# Reading a nanobody interface on an HP domain, one substitution at a time

Our target today is an HP domain-containing protein from Euteleostomi.

Target sequence: MFPSWEHTEDVAEITEMDTEVSNQITLVEDVLAKLCKTIYPLADLLARPLPEGVHPLKLEIYLTDEDFEFALDMTRDEYNTLPAWKQVNLKKAKGLF

Starting nanobody, numbered sequentially from its first residue: QVQLVESGGGSVQAGGSLRLSCAASGYIYSIEYMAWFRQAPGKGDERVAVILPAFGMTNYADSVKGRFTISQDNAKNTVYLQMNSLKPEDTALYYCASRSYYSPGYKWNNWGQGTQVTVSS

Co-folded model of the target and the binder:
């Protein structure tokens, strides 16, 4: 059903406004779900099984900067200066590898 | 809904120790993190210690590392802050916070009322 203008009918307008509010809520939920798919709670990345679709060797990319600093005890910028073997050891020590 | 109640604040001389408690009640299964914050007069909030109770993982602000210890008692749904080697600079209102799994904006979404700690010279 194509979208209609906001003043089509009293009953249809109320129904379309309710549907449009529901669609806006669903759109917000979709954006939040997309954010959740790109950002996960640290606890979910420490638990097994891992969330569907995550890269199991790069769990740190799914953390907020705040959760990153909590888990790895350094900023993401500091971490990115480390050699790969040290990055792996830090992640293993914290359960993120 | 989660409720947080702090206790254990008070006055102590520099070099002394205090132990703060934060009892959590309500829907505690939603809690991902617990933390202690402090606010000194004329300063912004400082997060001094954080714990991830499901895994026992902790972290500390540099200003308190080695002196403060956050711990948990899961049987009592309580988190503690053991404060040793207290300094006058540690004088602040100390308050407990929690962050729920998937809280909007990943923000601290439950706050206690706070307990005053005063460290005299």
């Amino acid at each position: 059903m194509f979208p209609s203008w906001e003043h089509t009918e009293d009953v249809a307008e109320i129904t379309e406004m309710d549907t449009e509010v529901s669609n806006q809520i669903t759109l917000v939920e979709d954006v939040l779900a997309k954010l959740c798919k790109t950002i996960y709670p640290l606890a979910d990345l420490l638990a097994r099984p891992l969330p569907e679709g995550v890269h199991p060797l790069k769990l740190e990319i799914y953390l907020t900067d705040e959760d990153f600093e909590f888990a790895l005890d350094m900023t993401r910028d500091e971490y990115n200066t480390l050699p790969a073997w040290k990055q792996v050891n830090l992640k293993k020590a914290k359960g993120l590898f | 809904q989660v409720q947080l109640v702090e206790s254990g604040g008070g006055s102590v001389q520099a070099g002394g120790s205090l132990r703060l408690s934060c009892a959590a009640s309500g829907y505690i299964y939603s809690i991902e993190y617990m933390a202690w914050f402090r606010q000194a007069p004329g300063k912004g909030d400082e997060r001094v210690a954080v714990i991830l109770p499901a895994f026992g993982m902790t972290n500390y602000a540099d200003s308190v590392k080695g002196r403060f210890t956050i711990s948990q008692d899961n049987a009592k749904n309580t988190v503690y802050l053991q404060m040793n080697s207290l300094k006058p600079e540690d004088t602040a209102l100390y308050y407990c916070a929690s962050r729920s799994y998937y809280s909007p904006g990943y923000k601290w979404n439950n706050w206690g009322q706070g307990t005053q700690v005063t460290v005299s010279s």

Nothing here has been made or tested in a laboratory: the structures are computed, and every statement about binding is a prediction.

## First loop: position 33

Our first template is the starting nanobody itself, and the first step puts aspartate in place of Tyr33. This tyrosine sits in CDR1. Its ring packs on the target's Leu42, Asp67 and Phe70, and it also hydrogen-bonds to Asp67. Looking at aspartate in place of Tyr33, the predicted binding verdict is unfavorable, by a wide margin. The template stays as it is. The model finds no reliable placement for the variant, so there are no new contacts to read. A likely reason is charge: aspartate gives up the aromatic ring and brings a negative group towards the target's own negative Asp67.

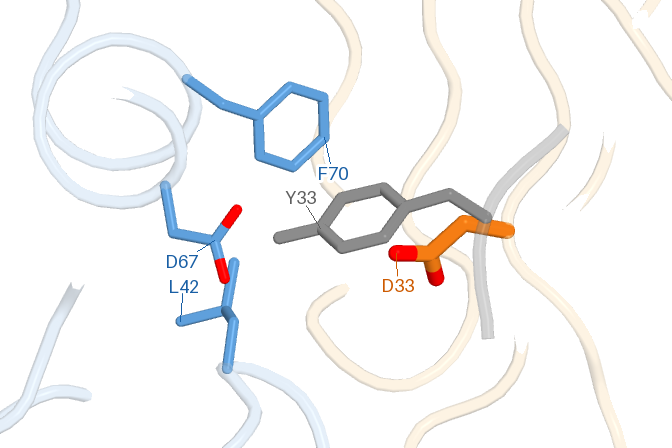
Aspartate in place of the binder's Tyr33, old side chain gray and new one orange, laid onto the earlier design's pose beside target residues Leu42, Asp67 and Phe70 in blue. The close-ups each come from a single predicted structure, whose polar contacts are dashed; only those that persist from model to model count as bonds in the text.

## Second and third loops

The next step makes two substitutions at once: leucine in place of Met57, in CDR2, and valine in place of Tyr106, in CDR3. Met57 packs on the target's Phe70. Tyr106 packs on the target's Ile39 and Thr64 and hydrogen-bonds to the backbone of Ile39. For this double variant, the interface with the target is predicted to bind much worse, and the template is kept. Again the modelled complex is too uncertain to give new contacts. Valine is smaller than tyrosine and has no side-chain hydrogen bond to offer, which may matter, but the two substitutions arrive together and their shares can't be separated.

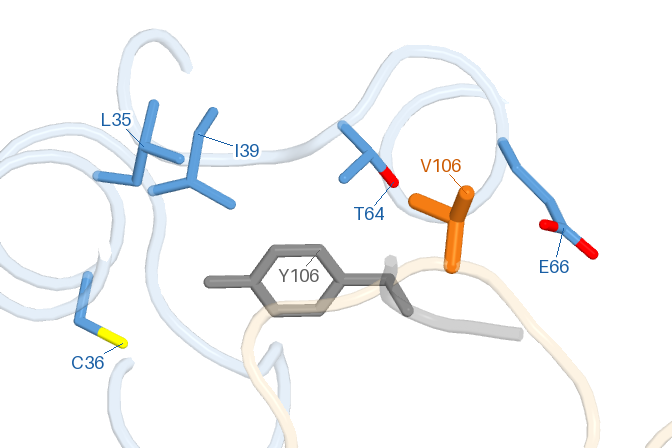
Valine in place of the binder's Tyr106, laid onto the earlier design's pose near target residues Leu35, Cys36, Ile39, Thr64 and Glu66.

Another pair follows: leucine in place of Val50, in CDR2, and threonine in place of Tyr101, in CDR3. Val50 packs on the target's Phe70, while Tyr101 lies against the target's Pro41 and Ala43. Binder with both substitutions: a far weaker predicted hit than the template, which therefore carries on unchanged. No trustworthy pose comes out of the model. Threonine offers much less surface than tyrosine, and leucine is bulkier than valine, so either change could plausibly disturb the packing. Nothing here tells us which one does.

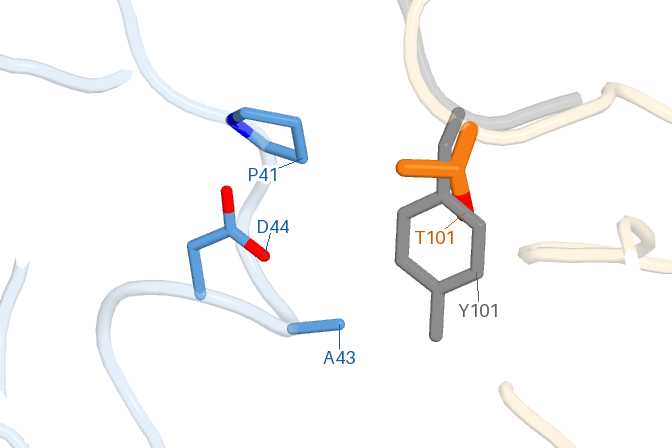
Threonine in place of the binder's Tyr101, near target residues Pro41, Ala43 and Asp44.

Now a single substitution in CDR3, methionine in place of Tyr102. The tyrosine packs on the target's Pro41 and hydrogen-bonds to the target's Asp44. Curator note: with methionine in place of Tyr102, the binder is predicted to bind the target worse, and the template doesn't change. The new contacts can't be read with confidence. Methionine is greasy enough to lie against a proline, but its side chain can't replace the hydrogen bond to a charged aspartate, and that loss is the probable cost.

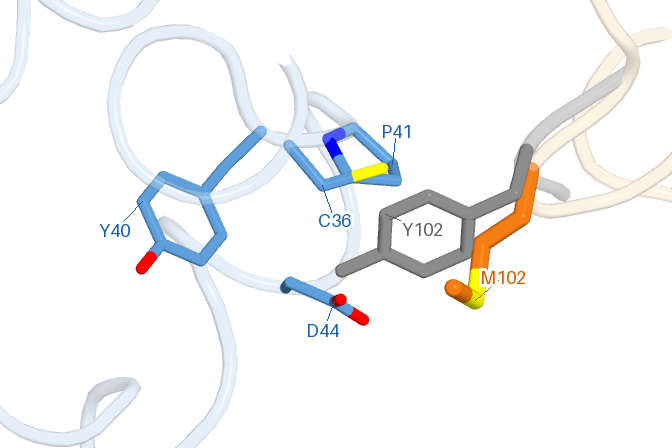
Methionine in place of the binder's Tyr102, laid onto the earlier design's pose near target residues Cys36, Tyr40, Pro41 and Asp44.

We return to CDR2 for glutamate in place of Asn59. The asparagine does several jobs: it packs on the target's Phe70, its side chain hydrogen-bonds to the backbone of that same residue, and it hydrogen-bonds to the target's Asp73. Looking at glutamate in place of Asn59, the predicted verdict is strongly unfavorable, and the template stands. The model offers no dependable contacts for the glutamate. The inference is simple: a neutral side chain next to Asp73 has become a negative one, and like charges repel.

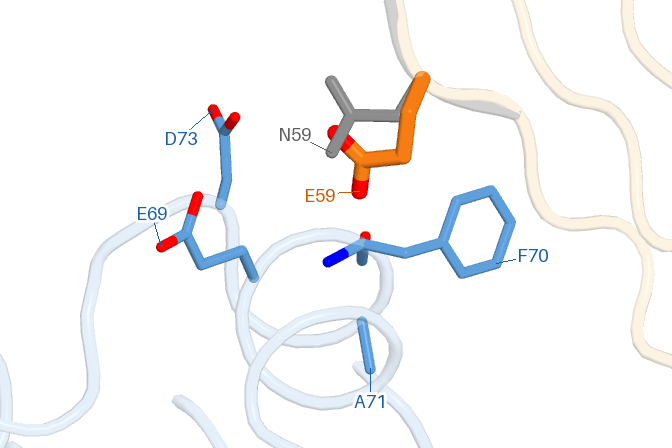
Glutamate in place of the binder's Asn59, laid onto the earlier design's pose beside target residues Glu69, Phe70, Ala71 and Asp73.

The next step pairs leucine in place of Phe55, in CDR2, with methionine in place of Tyr102. Phe55 packs on the target's Ala43, Leu46 and Ala47, and Tyr102 holds Pro41 and Asp44 as before. For this double variant, the interface is predicted to bind much worse, and the template remains. No settled pose is available. We have already met the methionine alone, where the predicted loss is smaller. Swapping an aromatic ring for leucine at position 55 may therefore add harm of its own, though it is never seen by itself.

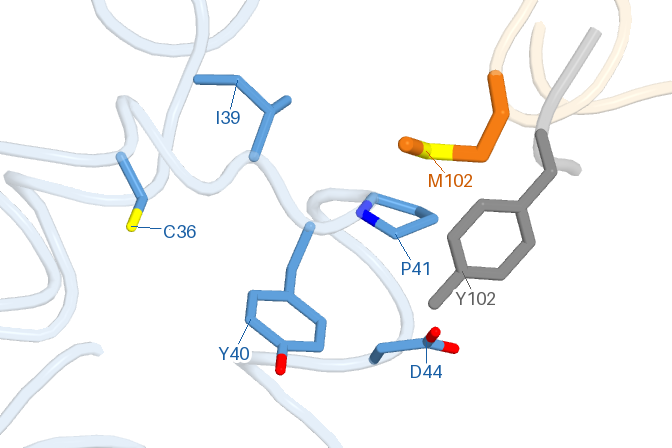
Methionine in place of the binder's Tyr102, from the paired substitution, near target residues Cys36, Ile39, Tyr40, Pro41 and Asp44.

## Back to position 33, and out to the tip of the third loop

Here is tryptophan in place of Tyr33. The template's tyrosine still packs on the target's Leu42, Asp67 and Phe70 and hydrogen-bonds to Asp67. Binder with tryptophan in place of Tyr33: a much weaker predicted hit than the template, so the tyrosine stays. The modelled placement isn't dependable. Tryptophan is aromatic too, so losing aromatic character can't be the explanation. Its larger size is the likelier problem.

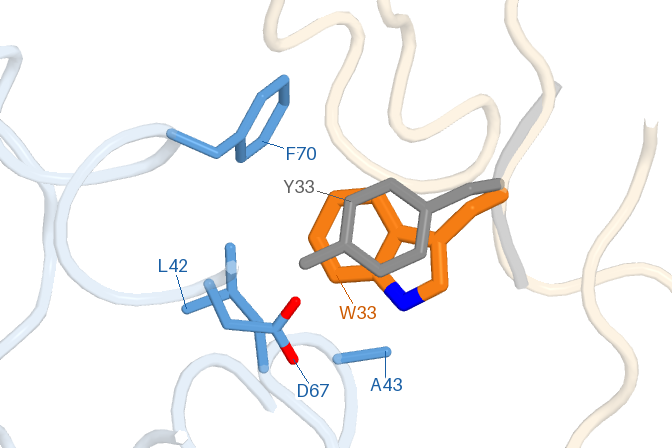
Tryptophan in place of the binder's Tyr33, laid onto the earlier design's pose near target residues Leu42, Ala43, Asp67 and Phe70.

Next comes aspartate in place of Ser100, in CDR3. This serine makes no steady contact with the target. Curator note: with aspartate in place of Ser100, the binder is predicted to bind the target better, and this variant becomes the new template. The aspartate makes no steady contact with the target either, so the contacts don't explain the gain.

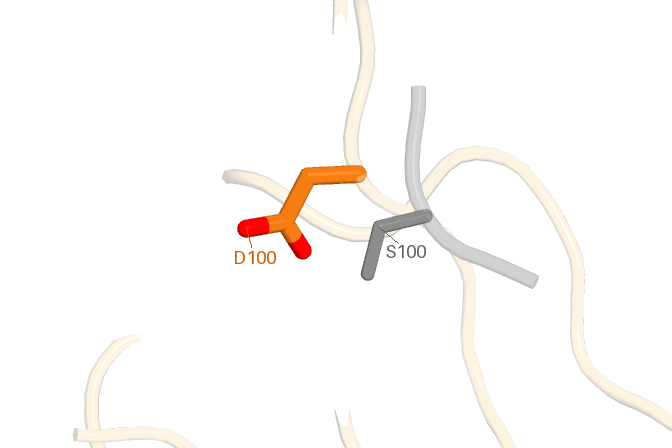
Aspartate in place of the binder's Ser100, with no target residue close enough to be drawn.

With Asp100 now in the template, we try valine in place of Tyr102. The tyrosine is still packing on the target's Pro41 and hydrogen-bonding to Asp44. Looking at valine in place of Tyr102, the predicted verdict is unfavorable, and heavily so. The template keeps its tyrosine. No confident contacts emerge for the valine. Like methionine, it can't hydrogen-bond to Asp44 through its side chain, and it is also shorter, leaving less to cover Pro41.

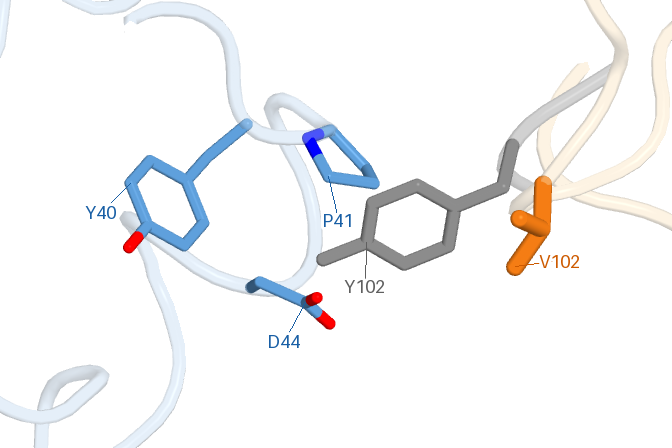
Valine in place of the binder's Tyr102, laid onto the earlier design's pose near target residues Tyr40, Pro41 and Asp44.

Position 33 again, this time lysine in place of Tyr33, whose ring and hydrogen bond we know by now. For the lysine variant, the interface is predicted to bind worse, and the template is unchanged. This time there is a pose to read. Lysine forms a salt bridge with the target's Asp67, but the packing on Leu42 and Phe70 is gone. Elsewhere, the binder's Lys65 loses its salt bridge with the target's Asp73, while Leu52, Met57 and Tyr106 pick up small additions. The new charge pairing suits Asp67, yet it probably doesn't repay the lost aromatic surface.

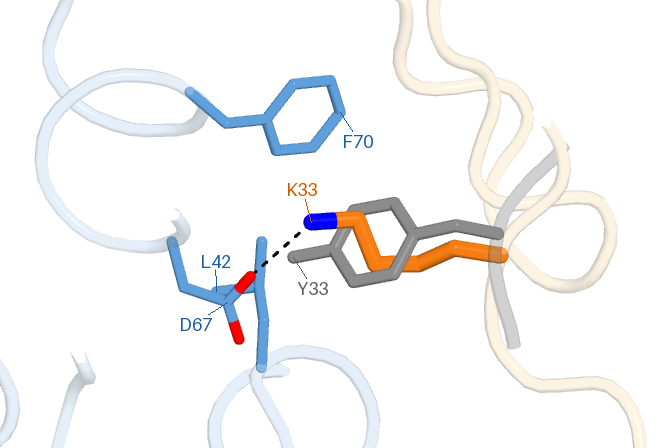
Lysine in place of the binder's Tyr33, near target residues Leu42, Asp67 and Phe70.

## The floor of the second loop, and position 102 once more

In CDR2, consider phenylalanine in place of Leu52. The leucine packs on the target's Leu42 and Phe70. Binder with phenylalanine in place of Leu52: a far weaker predicted hit than the template, which goes forward untouched. The model gives no firm pose. Both side chains are hydrophobic, so polarity isn't the issue; the bulkier ring probably fits poorly in the space leucine fills.

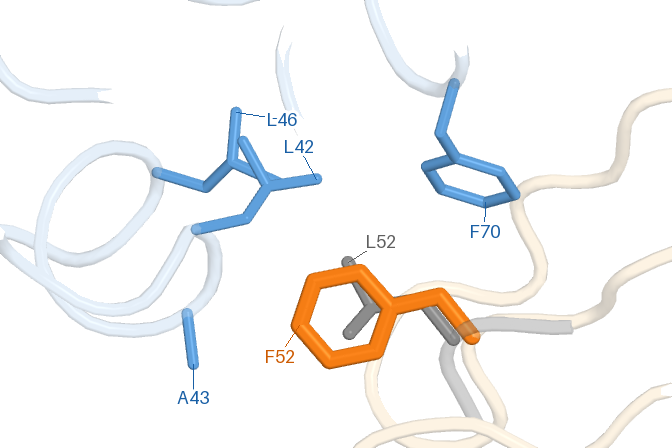
Phenylalanine in place of the binder's Leu52, near target residues Leu42, Ala43, Leu46 and Phe70.

Now arginine in place of Tyr102, the residue that packs on the target's Pro41 and hydrogen-bonds to Asp44. Curator note: with arginine in place of Tyr102, the binder is predicted to bind the target about the same, and the template is retained. Arginine still packs on Pro41 and makes a salt bridge with Asp44. The binder's Tyr101 also gains packing and a hydrogen bond at Asp44. Against that, the binder's Glu32 loses its packing on Pro41 and Ala43 and its hydrogen bond to the backbone of Leu42. Gains and losses may roughly cancel.

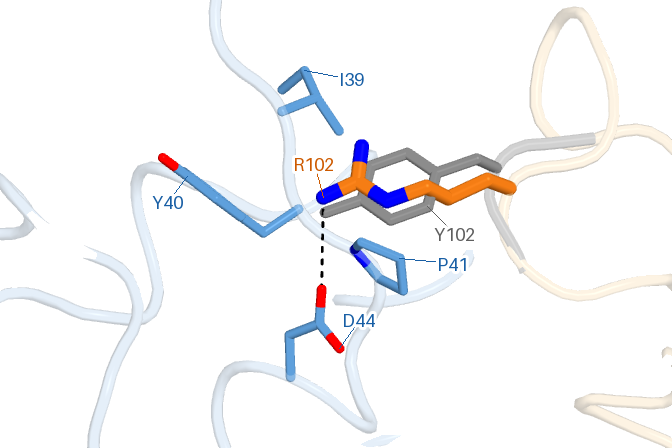
Arginine in place of the binder's Tyr102, near target residues Ile39, Tyr40, Pro41 and Asp44.

Still in CDR2, the next step is threonine in place of Pro53, a residue with no steady contact with the target. Looking at threonine in place of Pro53, the predicted verdict is favorable, and the variant becomes the template, carrying Asp100 with it. Thr53 doesn't touch the target steadily either. Elsewhere, Tyr106 regains its hydrogen bond to the backbone of the target's Ile39, while Tyr33 loses its packing on Leu42. Those mixed shifts don't clearly account for the improvement.

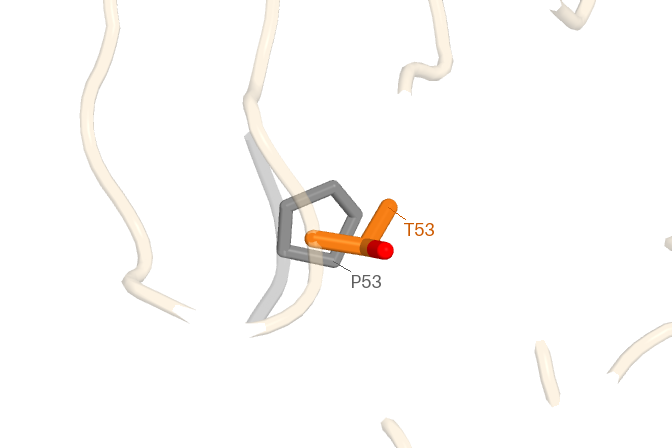
Threonine in place of the binder's Pro53, with no target residue close enough to be drawn.

We come back to methionine in place of Leu52, the leucine that packs on the target's Leu42 and Phe70. For the methionine variant, the interface is predicted to bind much worse, so the leucine stays in the template. Yet methionine reaches more of the target, packing on Leu42, Ala43, Leu46 and Phe70, and the binder's Arg99 gains a salt bridge with Glu66. The losses lie elsewhere: Glu32 gives up its packing on Ala43 and its hydrogen bond to that residue's backbone, and Tyr106 gives up its hydrogen bond to the backbone of Ile39. Losing those polar contacts may outweigh the extra packing.

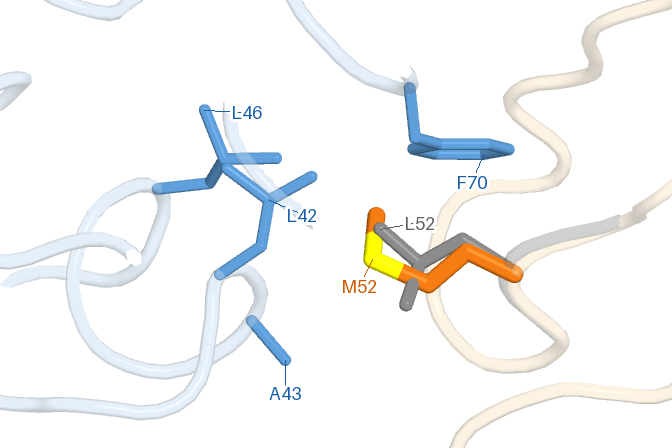
Methionine in place of the binder's Leu52, with the old binder laid onto the new pose near target residues Leu42, Ala43, Leu46 and Phe70.

## Two aromatics together, then position 59

This step pairs phenylalanine in place of Tyr33 with tryptophan in place of Tyr106. In the current template, Tyr33 packs on the target's Asp67 and Phe70 and hydrogen-bonds to Asp67; Tyr106 packs on Ile39 and Thr64 and hydrogen-bonds to the backbone of Ile39. Binder with both substitutions: a stronger predicted hit than the template, and so the new template. Phe33 packs on Leu42, Asp67 and Phe70 without the hydrogen bond. Trp106 covers Ile39, Tyr40, Pro41 and Thr64. Wider aromatic packing probably makes up for the lost hydrogen bonds, but the credit belongs to the pair.

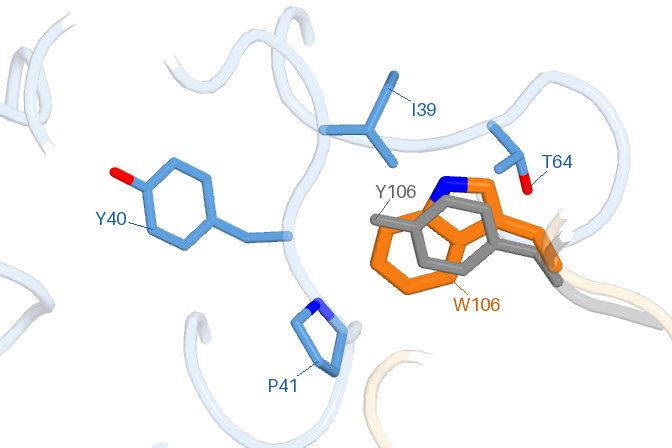
Tryptophan in place of the binder's Tyr106, near target residues Ile39, Tyr40, Pro41 and Thr64.

Next we put isoleucine in place of Asn59, which packs on the target's Phe70 and hydrogen-bonds to that residue's backbone and to Asp73. Curator note: with isoleucine in place of Asn59, the binder is predicted to bind the target much worse, and the template holds. There is no reliable pose. Isoleucine could still offer grease to Phe70, but its side chain can't form either hydrogen bond, which is the likely fault.

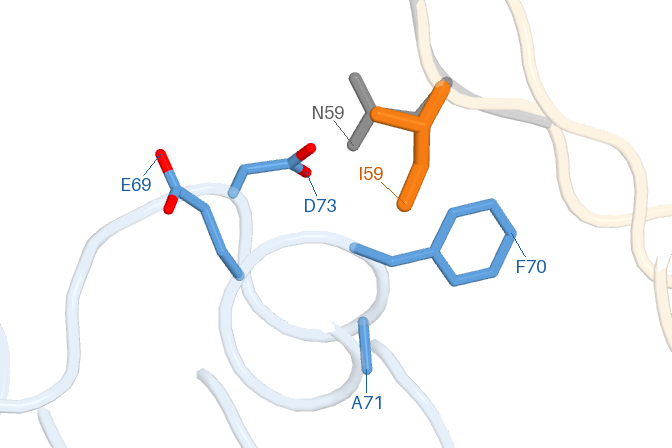
Isoleucine in place of the binder's Asn59, laid onto the earlier design's pose near target residues Glu69, Phe70, Ala71 and Asp73.

That leaves the template with Phe33, Thr53, Asp100 and Trp106 as the best design overall, predicted to bind far better than the starting nanobody.

Best design: QVQLVESGGGSVQAGGSLRLSCAASGYIYSIEFMAWFRQAPGKGDERVAVILTAFGMTNYADSVKGRFTISQDNAKNTVYLQMNSLKPEDTALYYCASRDYYSPGWKWNNWGQGTQVTVSS

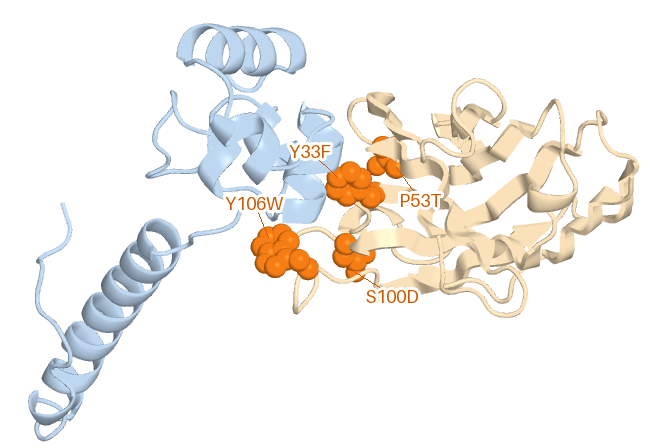
The whole final complex, target in pale blue and binder in pale orange, with the side chains that differ from the start shown as orange spheres.

## What this target wants from a binder

The predictions favor a greasy center with polar contacts around it. Position 33 wants an aromatic ring of moderate size against the target's Leu42 and Phe70. Tyrosine serves, and phenylalanine is accepted alongside Trp106; aspartate, lysine and tryptophan all fare worse. Position 52 wants leucine, since both phenylalanine and methionine cost a great deal.

Position 59 wants asparagine, which packs on Phe70 and hydrogen-bonds beside Asp73; neither a negative nor a purely greasy replacement does the job. Position 102 wants a side chain that can lie on Pro41 and also engage Asp44, as tyrosine and arginine do, and not methionine or valine. At position 106, a broad aromatic looks promising over Ile39, Tyr40, Pro41 and Thr64, though tryptophan is seen only together with Phe33.

Some lessons stay open. The aromatics at 55 and 101 are changed only in company, so keeping them is the cautious choice, as it is for Val50 and Met57. Arg47 and Arg99 pair with the target's Glu66 and Asp67, which makes good sense on charge, but neither is ever substituted. The thing to avoid is negative charge pointed at the target's acidic residues. Asp100 doesn't contradict that, because it makes no steady contact; its benefit, like that of Thr53, is predicted but not explained.